# Mutating a minibinder against a DUF2200 protein

A tyrosine, able to offer both an aromatic face and a hydrogen bond, lay amid the helices and loops of the site studied here. The target was a bacterial DUF2200 domain-containing protein, possibly a single domain of it, and the binder was a 68-residue helical minibinder.

Target: MNARLFAMRFADLYPAYVNKAEGKGRTRDEVDTIIAYATGVSSEDLHALVEDPESSTTVGEFFDQATLPANAHLITGSVCGVKVQEVDDPTMKKIRILDELIDELAKGKAMEKILR

Starting binder: MTEFERELEEVLEKAEEAVKPGVDPAIAEIVFFVKNFKESYKRADEASKKRIFRTMRLLREKFPDILN

Co-folded model of the target and the binder:
């Protein structure tokens, strides 16, 4: 199951994060800021990646190389029935940490509280 | 109801069936995105509707055992 998700192009999955936020009246800029915070990737590099139709960067590659924020241990919670802190696979855990933050955005949490 | 709206309802039903205690984190990831498609579609302009449709079809293609 993880292998199929990890093999997807990140640029193909990225619109799903944006769709989730925009469906609740939040913005693409807020999504990009959260992704940059959660992964250590600059907003500039993120935009270059997701806007390049020839980008081959996979979800697995993107998150394997991600650097979690210093306060990542404070990011806990359940997303769709799975507690983030209980995920064993290191790459999947990074993905689920981002999901928790995007879920908070979609629920209306202020950016300064999301960016711990 | 349009054909796309019917597909959204089908995908949402499958996603809701997939979430249960002990669910695989990869399945939870897919459900995380799918749960919001219907609401996002309602608020979407035409370009956003196309993106939602494309994303839905991609996820169904990659995860047919979950979303079909």
């Amino acid at each position: 199951m993880n292998a199929r998700l990890f093999a997807m192009r990140f640029a193909d999955l990225y619109p799903a994060y944006v769709n989730k936020a925009e469906g609740k009246g939040r913005t693409r800029d807020e999504v990009d800021t959260i992704i940059a915070y959660a992964t250590g990737v600059s907003s500039e590099d993120l935009h270059a990646l997701v806007e390049d139709p020839e980008s081959s960067t996979t979800v697995g590659e993107f998150f394997d190389q991600a650097t979690l924020p210093a306060n990542a241990h404070l990011i806990t919670g359940s997303v769709c029935g799975v507690k983030v802190q209980e995920v064993d696979d290191p790459t999947m855990k990074k993905i689920r940490i981002l999901d928790e933050l995007i879920d908070e955005l979609a629920k209306g949490k202020a950016m300064e509280k999301i960016l711990r | 109801m349009t054909e796309f709206e019917r597909e959204l309802e089908e995908v949402l039903e499958k996603a809701e069936e997939a979430v249960k205690p002990g669910v695989d984190p990869a399945i939870a990831e897919i459900v995380f995105f799918v749960k919001n498609f219907k609401e996002s579609y309602k608020r979407a302009d035409e370009a956003s509707k196309k993106r939602i449709f494309r994303t839905m079809r991609l996820l169904r293609e990659k995860f047919p055992d979950i979303l079909n």

All structures and effects came from computation, and none was measured by experiment. At each step, binder mutations were applied to the best design so far, called the template.

## 1. Positions 40, 63 and 64

With S to R at position 40, F to Q at 63 and P to Y at 64, the binder was expected to bind far less tightly. No reliable complex emerged, so the new contacts were unknown. Binder S40 had hydrogen-bonded to the backbone of target N19, while loop residue F63 had covered target M1, R4 and L5, and P64 had only grazed R4. Losing the aromatic cover was a plausible cause, though it was not tested alone.

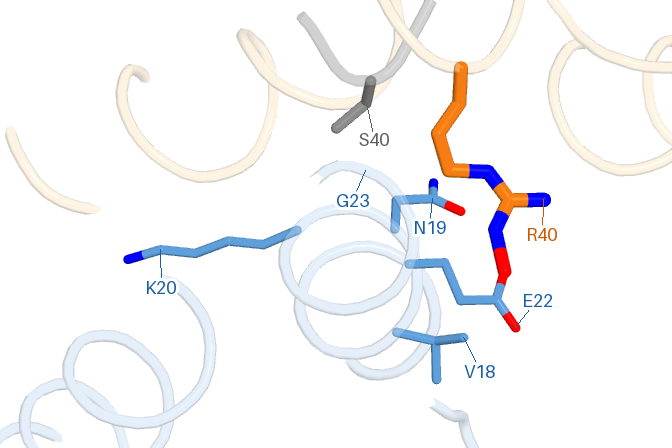
S to R at position 40 near target N19, K20, E22 and G23, with the old side chain gray, the new one orange and target residues blue. The close-ups each come from a single predicted structure, whose polar contacts are dashed; the text follows the consensus of the predictions, so the two can differ.

## 2. Positions 62 and 66

K to R at position 62 with I to L at 66, compared with the template, was predicted to roughly preserve affinity. In helix 3, binder R62 kept the backbone hydrogen bond to target R4 and added contact with A7 and M8. Binder L66, however, lacked the isoleucine's hold on target M1. Gains and losses may have cancelled, and the template was unchanged.

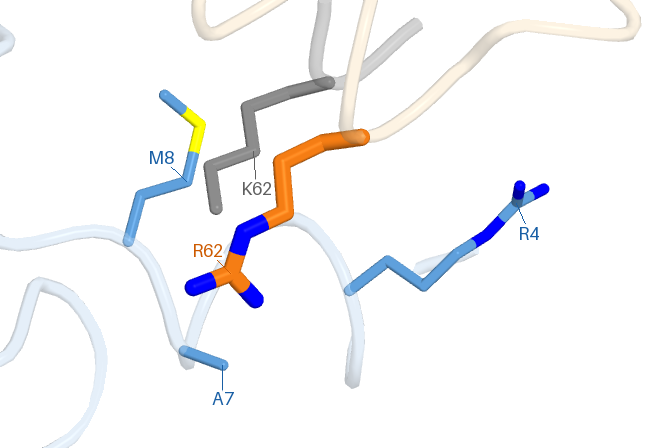
K to R at position 62, with target R4, A7 and M8.

## 3. Positions 29 and 52

For the binder carrying E to F at position 29 and I to Y at 52, the modelled association was disfavored relative to the template. Binder E29, in helix 2, had lain against target L5 and I95, hydrogen-bonded to Y17 and formed a salt bridge with R96, though close to the like-charged D99. Phenylalanine reached target L13 but gave up both polar links, suggesting that extra nonpolar contact was a poor substitute. Binder Y52 touched target N19, as isoleucine had.

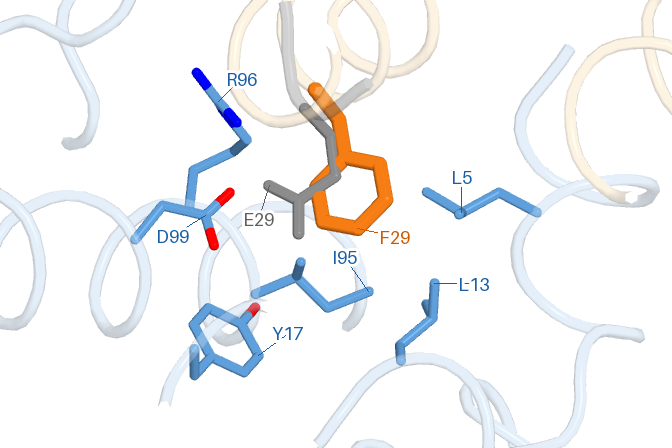
E to F at position 29 among target L5, L13, Y17, I95, R96 and D99.

## 4. Positions 27, 40 and 64

Changing I to M at position 27, S to L at 40 and P to E at 64 seemed to hurt predicted binding. Binder M27 lost the contact with target M1, and E64 made no lasting contact. Binder L40 traded the serine's hydrogen bond for nonpolar contact with target P15 and N19. The binder also shifted, drawing its F32 away from target V79 and C80, which may have contributed.

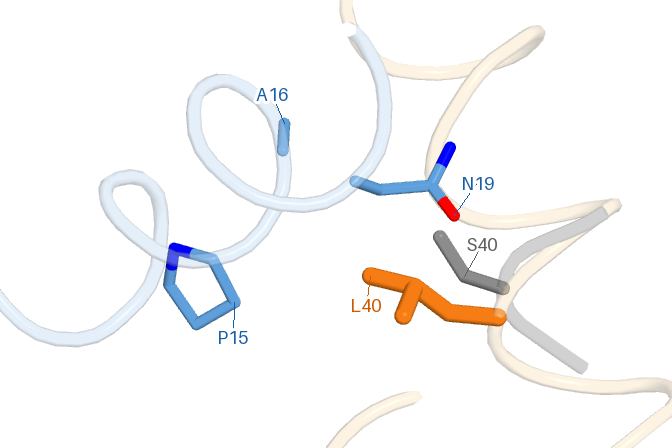
S to L at position 40 beside target P15, A16 and N19, with the old binder laid onto the new pose.

## 5. Positions 29 and 39

When E to W at position 29 and E to Y at 39 entered the binder, predicted affinity fell. Binder W29 contacted target L5, L13 and I95 and retained a hydrogen bond to Y17, but the salt bridge to R96 was gone. Binder Y39 reached target K24, where glutamate had only brushed G23. As in step 3, a large ring without a polar link to target R96 appeared ill suited to position 29.

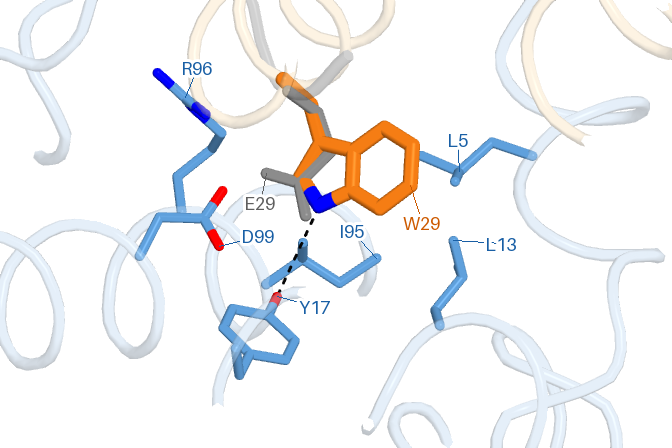
E to W at position 29 among target L5, L13, Y17, I95, R96 and D99.

## 6. Positions 32, 52 and 65

The expectation for F to K at position 32, I to S at 52 and D to Q at 65 was much weaker binding. The binder could not be placed with confidence. Its F32, in helix 2, had nestled among target Y17, K20, V79, C80, D99, I102 and D103, and a flexible, charged lysine would probably fill that space poorly. The other mutations removed the isoleucine beside target N19 and the charge that paired with target R4.

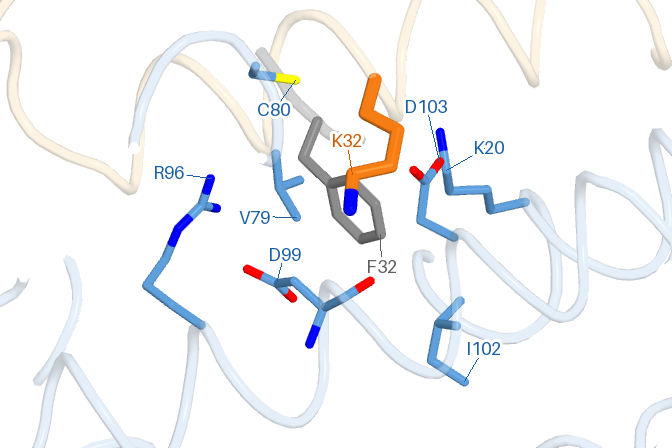
F to K at position 32 near target K20, V79, C80, D99 and I102, with the variant laid onto the earlier design's pose.

## 7. Positions 29, 40 and 62

With E to T at position 29, S to G at 40 and K to M at 62, the binder was expected to bind more tightly, and this design became the template. Binder T29 stayed against target L5 and hydrogen-bonded to both R96 and D99. A small, neutral hydroxyl side chain could plausibly serve this charged pair without glutamate's repulsion from D99.

Binder G40 gave up the hydrogen bond to target N19. Binder M62 kept the backbone bond to target R4 and lay against that residue, with no positive charge to oppose it. The credit could not be divided among the mutations.

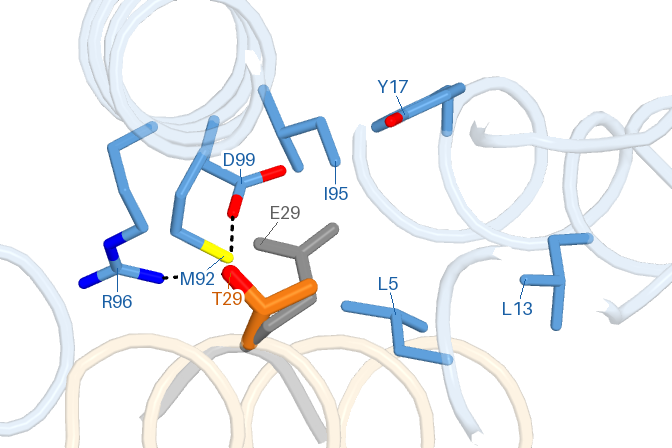
E to T at position 29, with target L5, Y17, I95, R96 and D99.

## 8. Positions 27, 52 and 64

I to F at position 27, I to H at 52 and P to Q at 64, compared with the template, were predicted to reduce affinity sharply. Binder F27 still touched target M1, H52 gained a hydrogen bond to target N19, and Q64 lost the proline's faint contact with R4. Elsewhere, binder T29 lost its bond to target D99. These modest changes did not explain so large a drop.

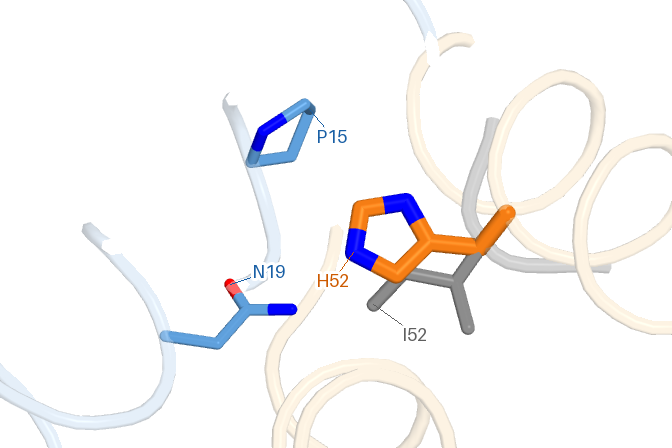
I to H at position 52, with target P15 and N19.

## 9. Positions 32, 55 and 63

For the binder carrying F to Q at position 32, T to E at 55 and F to P at 63, the computed association was strongly disfavored, and no dependable binding mode was found. The mutations removed one ring from the target's V79 and I102 patch and another from its N-terminus. They also put an acid where binder T55 had rested on target D12, inviting repulsion. Any of these could have been responsible.

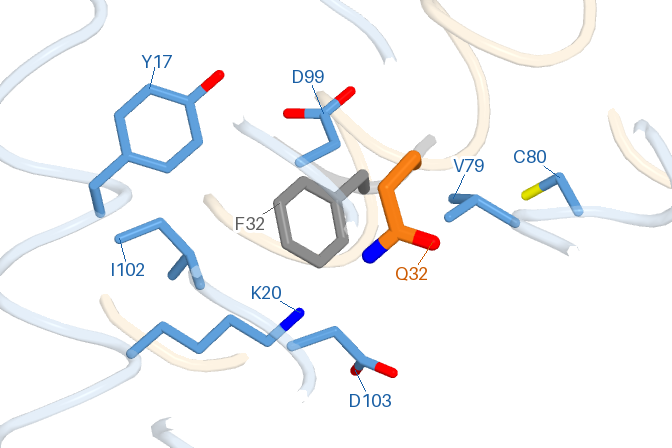
F to Q at position 32, with target Y17, K20, V79, C80, D99 and I102.

## 10. Positions 25, 35 and 65

Changing P to K at position 25, K to F at 35 and D to A at 65 seemed to hurt predicted binding severely, again leaving the binder's placement uncertain. Binder P25, at the start of helix 2, had fitted against target V82, V87, M92 and R96. Lysine would bring a positive charge to that largely nonpolar patch and its arginine. Alanine at 65 could not maintain the salt bridge to target R4, while binder K35 had had only marginal contact with C80.

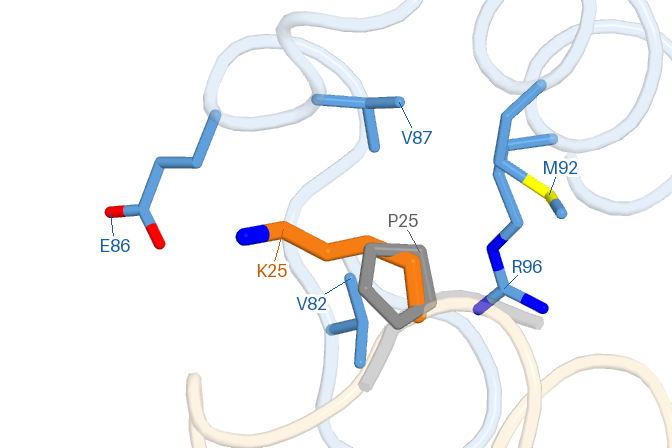
P to K at position 25, with target V82, E86, V87, M92 and R96.

## 11. Positions 19, 48 and 56

When V to N at position 19, S to D at 48 and M to I at 56 were introduced, predicted affinity rose, and all were carried forward. In helix 1, binder V19 had scarcely reached target C80, whereas asparagine hydrogen-bonded to its backbone. An amide suits the exposed backbone of a loop, making this the most visible explanation. Positions 48 and 56, in helix 3, had no persistent target contact before or after, although indirect effects remained possible.

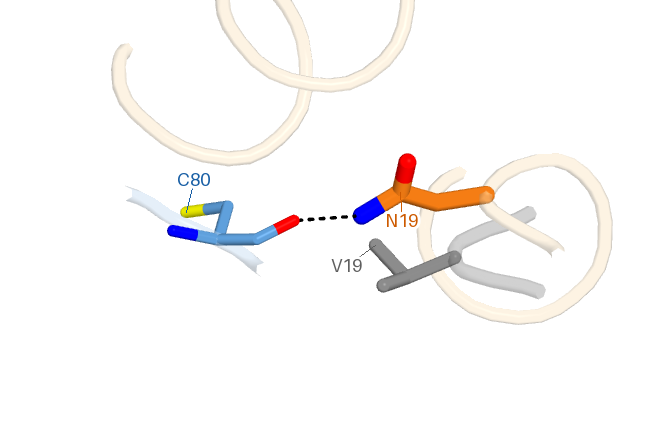
V to N at position 19, with target C80.

## 12. Positions 21 and 47

The expectation for P to K at position 21 and A to V at 47 was stronger binding, and this design became the template. Neither position, in helices 1 and 3 respectively, held a steady target contact in either design. Binder A28 regained contact with target C80 and N36 gained a backbone hydrogen bond to target N19, while T29 lost its bond to D99. The contacts gave no clear reason for the gain.

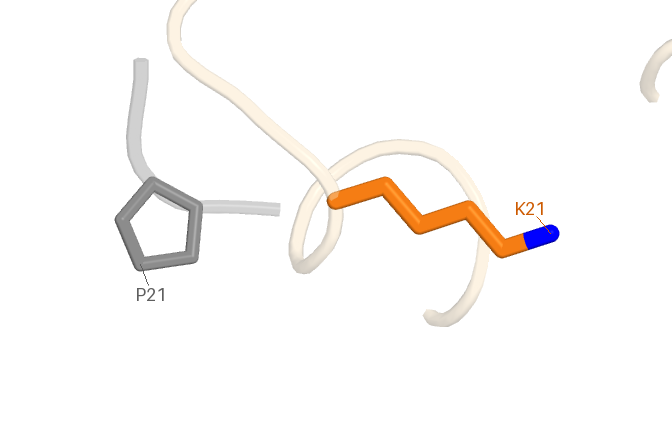
P to K at position 21, with the old binder laid onto the new pose and no target residue close enough to be drawn.

## 13. Positions 19, 40 and 64

With N to L at position 19, G to S at 40 and P to A at 64, the binder was expected to bind far less tightly. Binder L19 touched target C80 but could not replace the side-chain hydrogen bond, consistent with the reading of step 11. Binder S40 formed a bond to target N19, while binder N36 lost its own. Binder A64 made no lasting contact. Every replacement of P64 had come in a poorer design, hinting at a structural role, but always alongside other mutations.

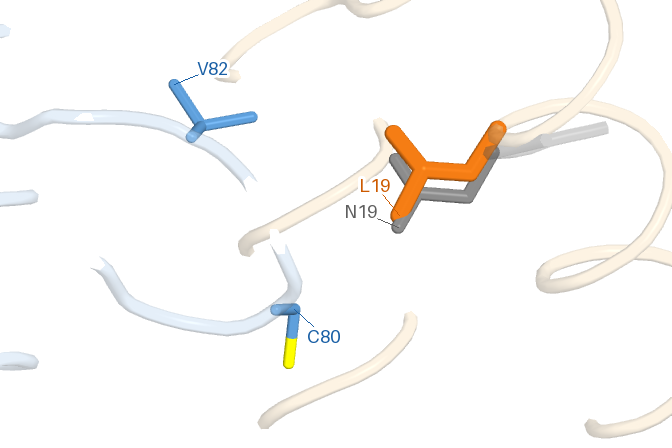
N to L at position 19, with target C80 and V82.

## 14. Positions 25 and 36

P to W at position 25 with N to W at 36, compared with the template, was predicted to reduce affinity greatly. Binder W25 kept contact with target V82, V87 and M92 but not R96. In helix 2, binder W36 extended to target Y17 and I102 but lacked the backbone bond to N19. Binder F32 lost contact with target Y17, and binder N19 lost its bond to C80, suggesting that the bulky rings displaced useful interactions.

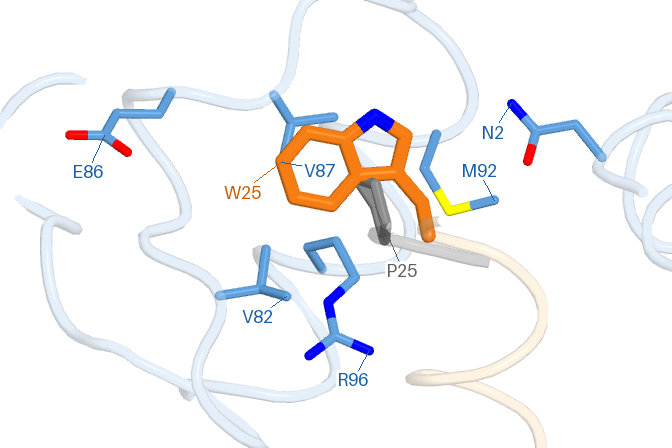
P to W at position 25, with target V82, V87, M92 and R96.

## 15. Positions 24, 32 and 33

For the binder carrying D to I at position 24, F to N at 32 and F to I at 33, the predicted association was far less favorable than the template's. Binder N32 touched only target V79 and C80, losing Y17, K20, D99 and I102. Binder I33 retained target L13 but lost A16 and Y17. Loop residue I24 made no stable contact, and binder P25 came away from target V82, V87 and M92. The smaller side chains apparently left the center of the interface underfilled.

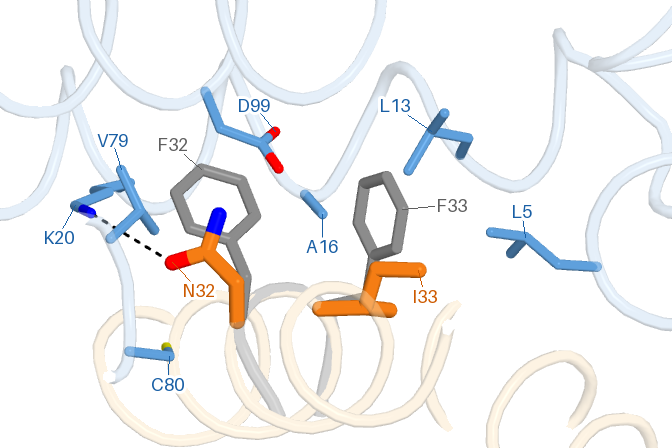
F to N at position 32 and F to I at 33, with target L13, A16, K20, V79, C80 and D99.

## 16. Positions 25 and 33

Changing P to D at position 25 and F to K at 33 seemed to hurt predicted binding. Binder D25 only skimmed the patch that proline had occupied. Binder K33 still lay along target L13, A16 and Y17, adding a hydrogen bond to Y17 and a salt bridge to D99. Binder T29, however, lost target L5 and R96 while regaining D99. The new polar links apparently did not repay those losses and the cost of burying a charge.

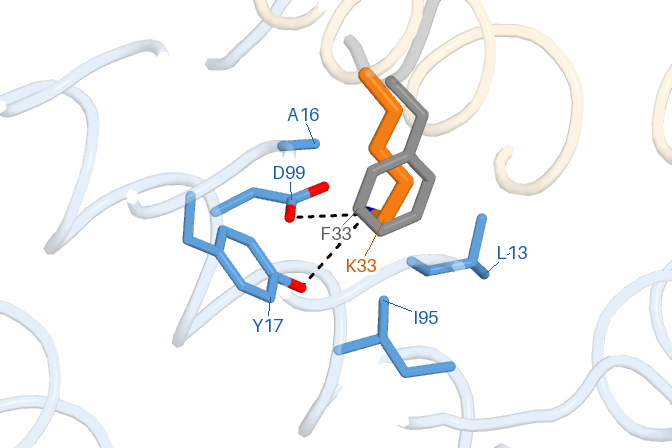
F to K at position 33, with target L13, A16, Y17, I95 and D99.

## The final design

The design from step 12 was the best overall, combining the mutations of steps 7, 11 and 12. Its interface was modelled with confidence, and it was predicted to bind far better than the starting binder.

Final binder: MTEFERELEEVLEKAEEANKKGVDPAIATIVFFVKNFKEGYKRADEVDKKRIFRTIRLLREMFPDILN

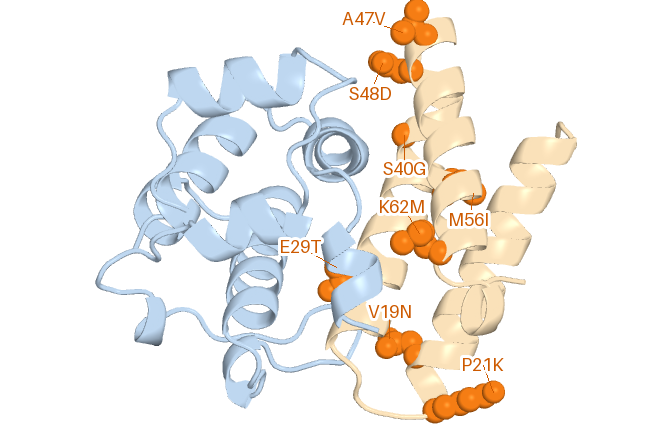
The final complex, with the target pale blue, the binder pale orange and side chains that differ from the start as orange spheres.

## What the predictions favored

The predictions favored an aromatic center on helix 2, with binder F32 against target Y17, K20, V79 and I102, and binder F33 against L13, A16 and Y17. On one flank, compact binder P25 fitted target V82, V87 and M92. On the other, binder F63 covered target M1, R4 and L5, with an acid at position 65 paired to R4.

Around this core, the favored designs had small polar side chains: threonine at 29 for target R96, asparagine at 19 for the backbone of target C80, and asparagine at 36 beside target A16 and K20. They also carried glycine at 40 and neutral methionine at 62, and retained I52 and P64.

Choices to avoid were large rings at 25, 29 or 36, charges at 25, and smaller or polar replacements for the phenylalanines at 32, 33 and 63. Added contacts often failed to improve predicted binding when existing ones were lost. Because mutations were always tested in groups, each of these preferences remained an inference.